Target, prophage maintenance system killer protein from Paracoccaceae: MIWAKGAALLHGVASSHGFNDGNKRTSWLLTELLFDRSDFELTLLDDDRLDDIVVNVVNGDMTQVELQDWLKARTTRR

Starting design, a 67-residue minibinder: NPPPLISAREKIDLIEELMRRLRARPPTPESEEIIRMAEIHYPDARPMDPRELRARLSGKGPAAENQ

Predicted complex (target, then binder):
Amino acid sequence: MIWAKGAALLHGVASSHGFNDGNKRTSWLLTELLFDRSDFELTLLDDDRLDDIVVNVVNGDMTQVELQDWLKARTTRR
Amino acid sequence: NPPPLISAREKIDLIEELMRRLRARPPTPESEEIIRMAEIHYPDARPMDPRELRARLSGKGPAAENQ
């Protein structure tokens, strides 16, 4: 399902090595693009901090199932 | 072990598309950094427009290699 694919993409790119802030932003932009190509709009909620979410994903503080649910709450079908 | 949910090819295709979209807009310091990072770490995803490809084929000597 698209949210599982999005979670795997975000984690995979964000966990790539050699660059901290570039990995976070790139991982998000690619995840947005994945959803956009599937006719979903991915948006942050008002209280979200992208840097914190990506750090939690990379550190393993957020599981892949939790990340899927997090993304599902922030996607809307067009 | 189940297969990866997103293949290496699919990831490369997405990176290629992202770079194409960023290059189609006016550059910003952020977009230039993202493109540079992608070119360094994902060289197989670098998009090549027809003019760039044609220029490389027309100048097919090794001059660019020895700059």

The site was mostly helical. On the target, Leu9, Val13, Leu29, Leu30, Leu33 and Leu34 offered a hydrophobic surface, with charges at Lys5, Arg25, Asp36 and Arg37 and a polar stretch from Ser16 to Asn23. The binder met it with an N-terminal loop and two helices. All structures and binding outcomes described here were computed, not measured.

In the first mutant, L5W+I15A+Y42S, the replaced binder residues were Leu5, which lay against target Ala4 and Ala8, Ile15, against target Leu30, and Tyr42, hydrogen-bonded to target Ser16. Binding was expected to fall sharply from the starting level. No reliable pose emerged. Added bulk, lost hydrophobic contact or the shortened hydrogen-bonding side chain could each have contributed.

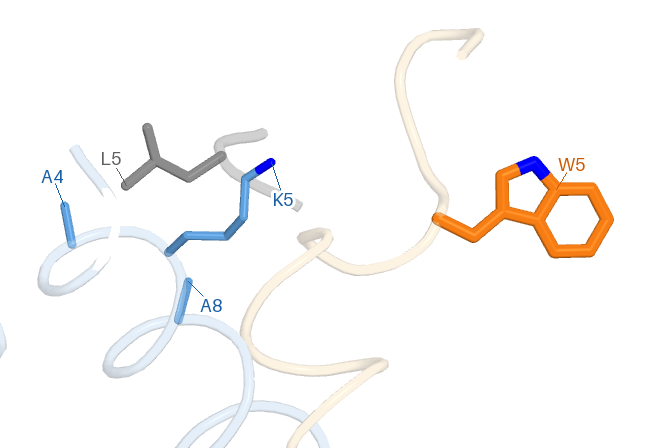
L5W overlaid on the earlier pose near target Ala4, Lys5 and Ala8, with the old side chain gray, the new one orange and target residues blue. Only one of the repeated predictions is pictured each time, with dashes for its possible hydrogen bonds; the text goes by what most predictions agree on, which may be fewer bonds.

L5V+K11I changed Leu5 again, along with Lys11, which rested on target Leu9. Its predicted standing matched the starting design, which was kept. Val5 touched target Ala4, Lys5 and Ala8, and Ile11 still met Leu9, suggesting that a modest aliphatic group sufficed at both positions.

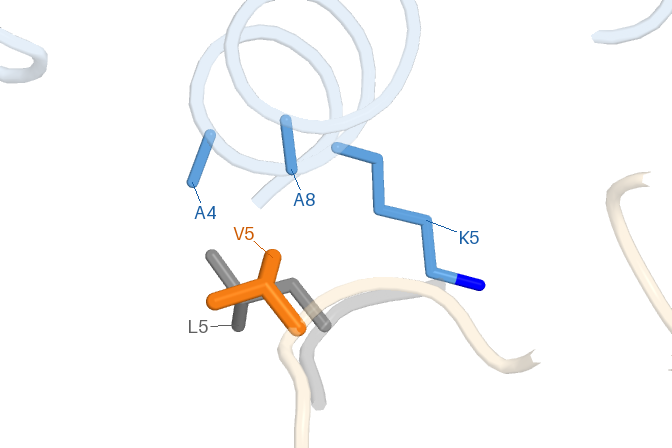
L5V beside target Ala4, Lys5 and Ala8.

D13E+P43R+R46K altered Asp13, which grazed target Arg37, and two residues with no lasting target contact. Modelled binding improved, and this became the best design so far. Glu13 formed a salt bridge with Arg37, plausibly because its extra methylene supplied the reach. Binder Glu33 also gained a hydrogen bond to the target Gly22 backbone, and binder Ile34 met target Arg25. The three mutations were not separated, so none could claim the gain.

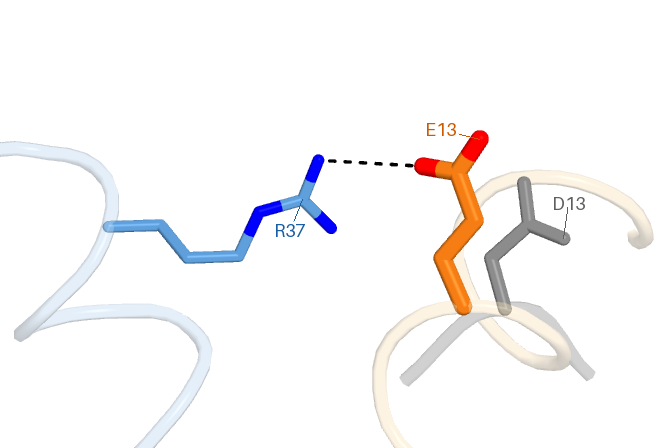
D13E beside target Arg37.

E33Q+I40L replaced Glu33, with its bond to target Gly22, and Ile40, which leaned on target His17. Binding was expected to stay level, and the mutant was not kept. Gln33 still touched Gly22 without the hydrogen bond, Leu40 held His17, and binder His41 gained contact with target Ser16. The bond was apparently dispensable, or its loss was offset.

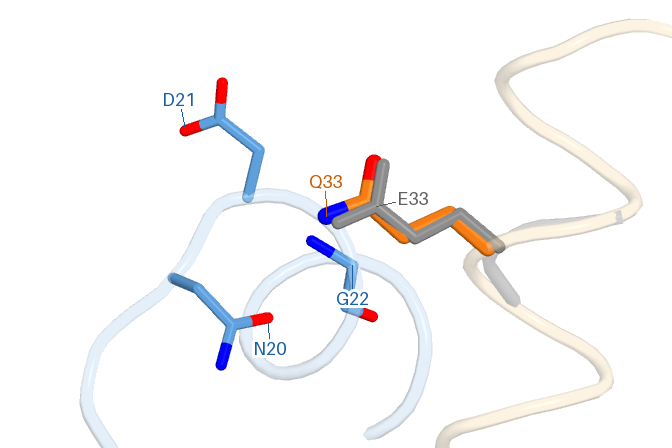
E33Q beside target Asn20, Asp21 and Gly22.

E30Y+I34T+M37P took out Glu30, paired with target Arg25, Ile34, against target Arg25, Thr26 and Leu29, and Met37, against target His17, Gly22 and Asn23. It was predicted to underperform the best design so far by a wide margin. The complex could not be placed reliably. Losing a charge and hydrophobic surface while putting proline in a helix probably disrupted this side of the interface.

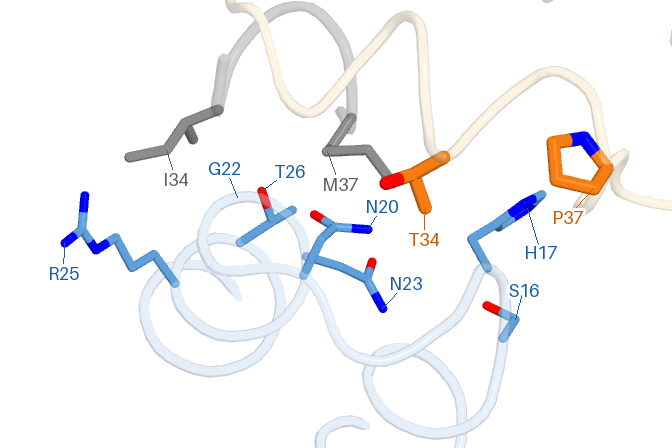
I34T+M37P overlaid on the earlier pose near target His17, Gly22, Asn23, Arg25 and Thr26.

I40T+H41R changed Ile40, on target His17, and His41, which touched target Val13 and His17 and hydrogen-bonded to Asn23. Computed binding was badly impaired. Thr40 made no lasting contact, Arg41 bonded to target Ser16 instead, and binder Glu33 and Ile34 lost target Gly22 and Thr26, respectively. A smaller polar residue beside a long, flexible one may have seated the second helix poorly.

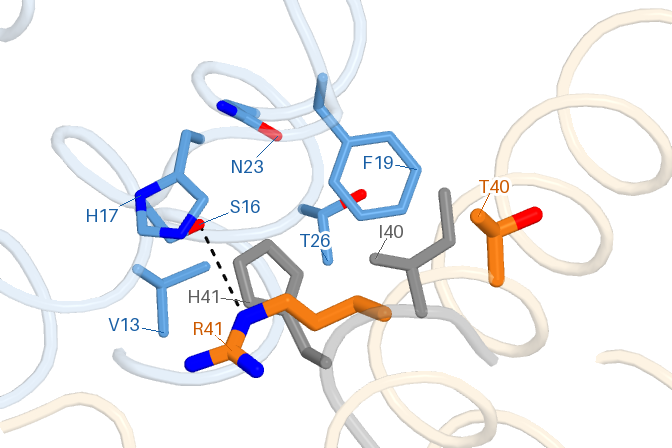
I40T+H41R near target Val13, Ser16, His17 and Asn23.

P47K+M48Q exchanged two residues that had no sustained contact with the target. Binding was expected to increase, and both mutations were carried forward. Neither new residue engaged the target, and binder Met37 lost target His17, so contacts did not explain the gain. An effect on the binder's own fold was possible.

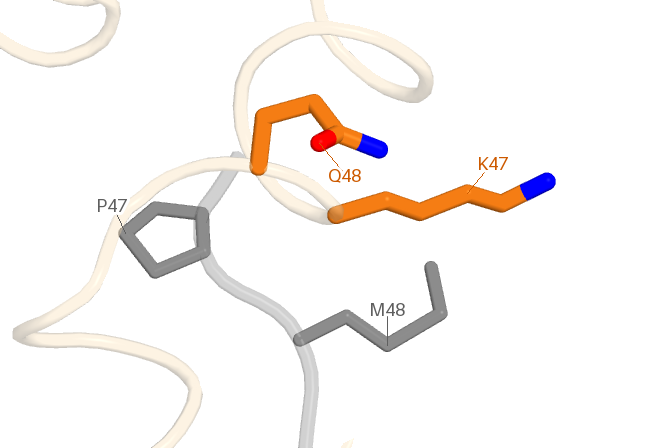
P47K+M48Q, with no target residue close enough to draw.

D44P+K46R+L53A replaced Asp44, hydrogen-bonded to target His17, and the noncontacting Lys46 and Leu53. Its predicted standing was far below the best design so far. Pro44 lost the bond, and although binder Ile6 gained target Ala8, the bonds to target Arg37 and Gly22 vanished, as did contact between binder Leu18 and target Leu33. Such scattered losses suggested a shifted pose, perhaps from the proline or the trimmed leucine.

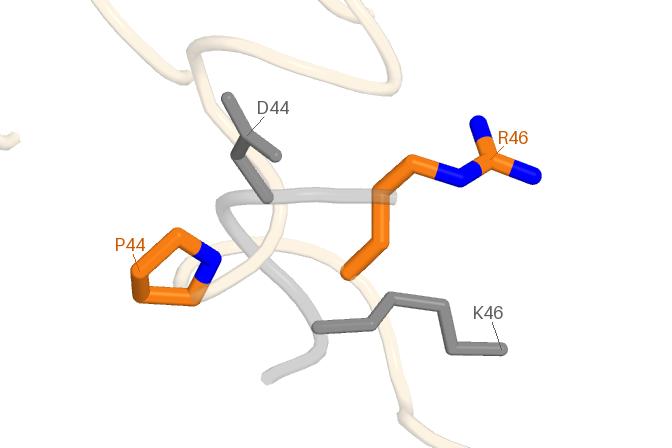
D44P+K46R, with the old binder overlaid on the new pose and no target residue close enough to draw.

L18R+E33N+M37H changed Leu18, set among target Leu29, Leu30 and Leu33, Glu33, bonded to target Gly22, and Met37, on target Gly22 and Asn23. Modelled binding weakened. Arg18 kept the leucine contacts, bonded to the Leu29 backbone and paired with target Glu32, while His37 bonded to target Asn20. However, Asn33 only brushed Gly22, and binder Arg21 and Ile34 lost target Leu33 and Thr26, respectively. The new polar bonds perhaps failed to repay the poorer packing and the cost of a charge among leucines.

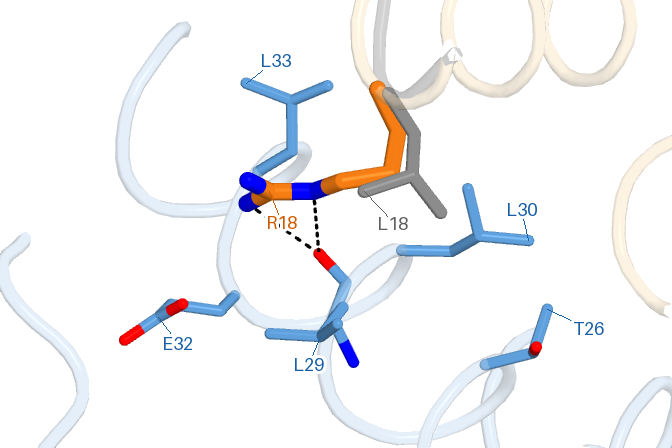
L18R near target Leu29, Leu30, Glu32 and Leu33.

I6M+E10R+R21M replaced Ile6, on target Leu9, Glu10, paired with target Lys5, and Arg21, which touched target Leu33 and paired with Asp36. Binding was expected to drop steeply. No dependable pose was found. Both salt bridges became impossible, and Arg10 would probably have repelled Lys5.

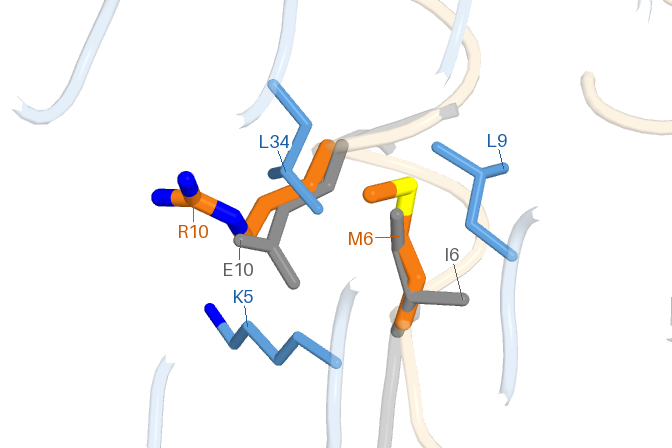
I6M+E10R overlaid on the earlier pose near target Lys5, Leu9 and Leu34.

E13Q+L18V+R21G altered Glu13 and Arg21, the partners of target Arg37 and Asp36, and Leu18 on the target's leucine patch. It was predicted to trail the best design so far badly. The pose was again uncertain. Two lost charges, a shorter hydrophobic side chain and a helix-weakening glycine were all plausible causes.

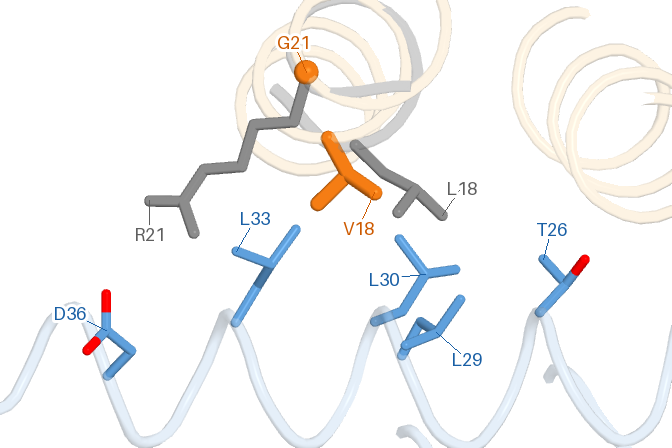
L18V+R21G overlaid on the earlier pose near target Leu29, Leu30, Leu33 and Asp36.

L18I+I34L swapped isomers at Leu18, on the same patch, and Ile34, which touched target Arg25, Thr26 and Leu29 and made a backbone hydrogen bond to Thr26. Computed binding declined. Ile18 retained all its leucine partners, but Leu34 lost Thr26 and binder Arg21 lost target Leu33. Side-chain shape therefore seemed to matter beyond hydrophobicity.

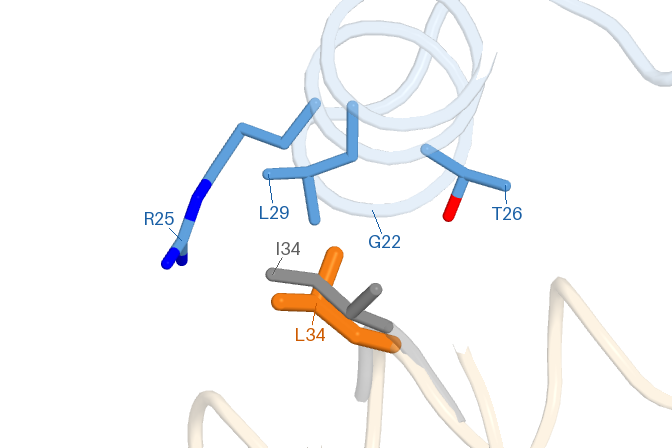
I34L near target Arg25, Thr26 and Leu29.

L14Y+R21Y changed Leu14, against target Leu33, Leu34 and Arg37, and Arg21, against target Leu33 and Asp36. A large decrease in binding was expected. Tyr14 lost Leu33 and Tyr21 made no stable contact, despite new links from binder Ile6 to target Lys5 and binder Glu17 to target Arg37. The rings may have been too bulky for this face.

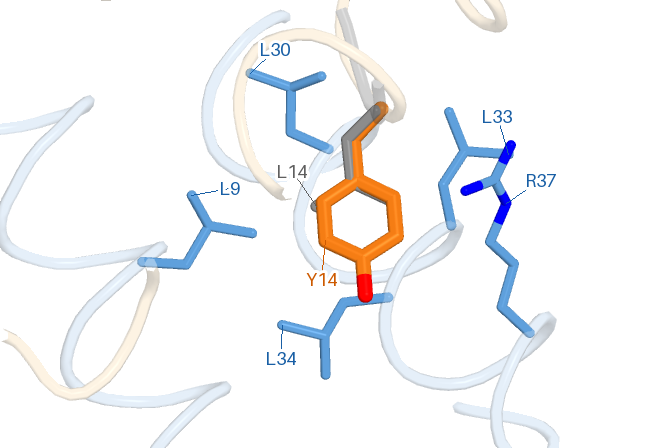
L14Y near target Leu33, Leu34 and Arg37.

E17P+L18M+M37L replaced Glu17, on target Leu33, Leu18, on the leucine patch, and Met37, on target Gly22 and Asn23. Its predicted standing was much worse than the best design so far. Met18 and Leu37 kept their partners, but Pro17 lost contact, binder Arg21 left target Leu33 and Asp36, and the Gly22 hydrogen bond disappeared. Proline distorting the first helix was a likely, though unisolated, cause.

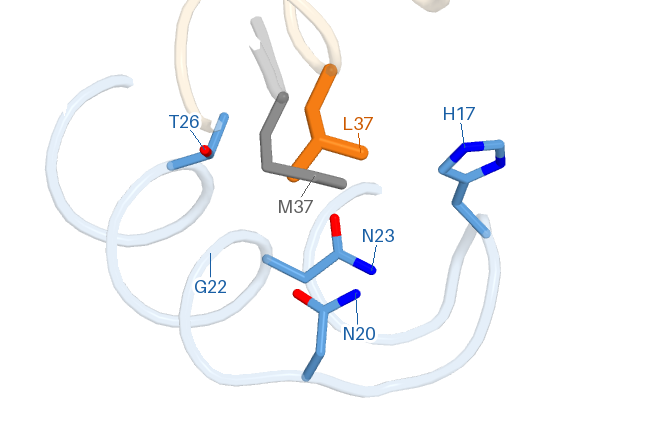
M37L near target Asn20, Gly22 and Asn23.

K11L+P50V+P62G changed Lys11, on target Leu9, and two prolines with no regular target contact. Modelled binding improved, making this the best design so far. Leu11 only skimmed target Leu9, Val13 and Leu30, and Val50 and Gly62 stayed clear, so contacts explained little. Since the earlier mutant with Ile11 had been neutral, simply removing the charge was an unconvincing explanation.

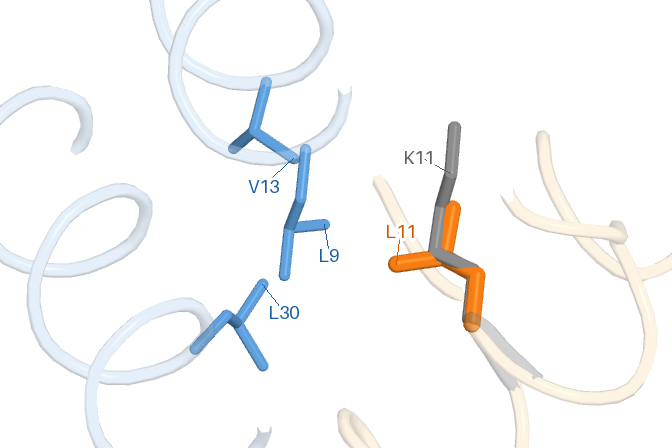
K11L near target Leu9, Val13 and Leu30.

E17Q+R21H altered Glu17 and Arg21, both on target Leu33, the latter also paired with Asp36. Binding was expected to hold steady, and the mutant was not adopted. Gln17 kept Leu33, His21 disengaged, and binder Glu30 gained contact with target Arg25. The Asp36 salt bridge thus appeared nonessential, and its loss alone probably did not account for the earlier setbacks.

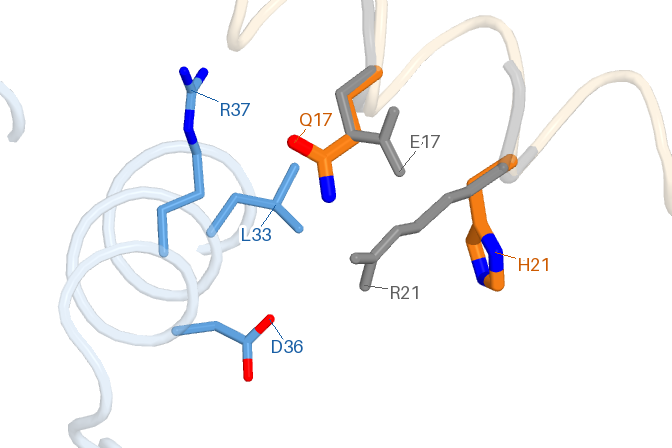
E17Q+R21H near target Leu33, Asp36 and Arg37.

P4V+A38H+I40S replaced the noncontacting Pro4, Ala38, which grazed target Thr26, and Ile40, on target His17. It was predicted to fall far short of the best design so far. None of the new residues held the target, and the bonds to target Arg37 and Gly22 were lost, along with contact between binder Leu18 and target Leu33. Crowding at position 38 or lost packing at 40 may have displaced the binder.

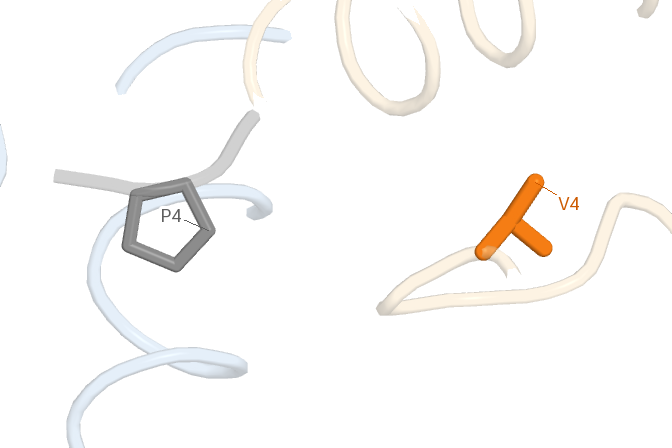
P4V, with the old binder overlaid on the new pose and no target residue close enough to draw.

The best design overall carried K11L+D13E+P43R+R46K+P47K+M48Q+P50V+P62G. It had a confidently modelled interface and was predicted to bind far better than the start.

Final design: NPPPLISARELIELIEELMRRLRARPPTPESEEIIRMAEIHYRDAKKQDVRELRARLSGKGGAAENQ

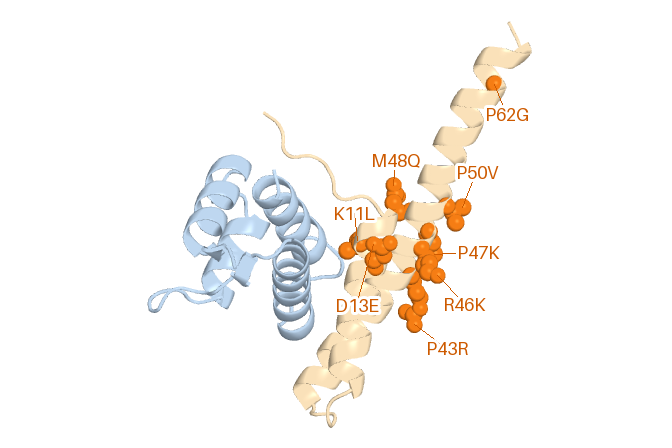
The final complex, with the target pale blue, the binder pale orange and side chains differing from the start as orange spheres.

The predictions favored aliphatic binder residues on the target's leucines: Ile6 on Leu9, Leu14 on Leu33 and Leu34, Ile15 on Leu30, and Leu18 across Leu29, Leu30 and Leu33. Beside them, binder Glu10 and Glu13 complemented target Lys5 and Arg37. On the second helix, they favored Ile34 against target Thr26 and Leu29, Met37 over target Gly22 and Asn23, isoleucine or leucine at 40 against target His17, and His41 and Asp44 bonding to target Asn23 and His17, respectively. Binder positions 5, 11, 17, 21 and 33 tolerated some change.

The predictions disfavored mutants that put proline in the contacting helices, tyrosine at 14, a small polar residue at 40, a positive charge at 10, or anything else tried in place of Leu18 or Ile34, although each was tested only alongside other mutations. Every improved mutant also removed at least one noncontacting proline, which made positions away from the interface worth exploring.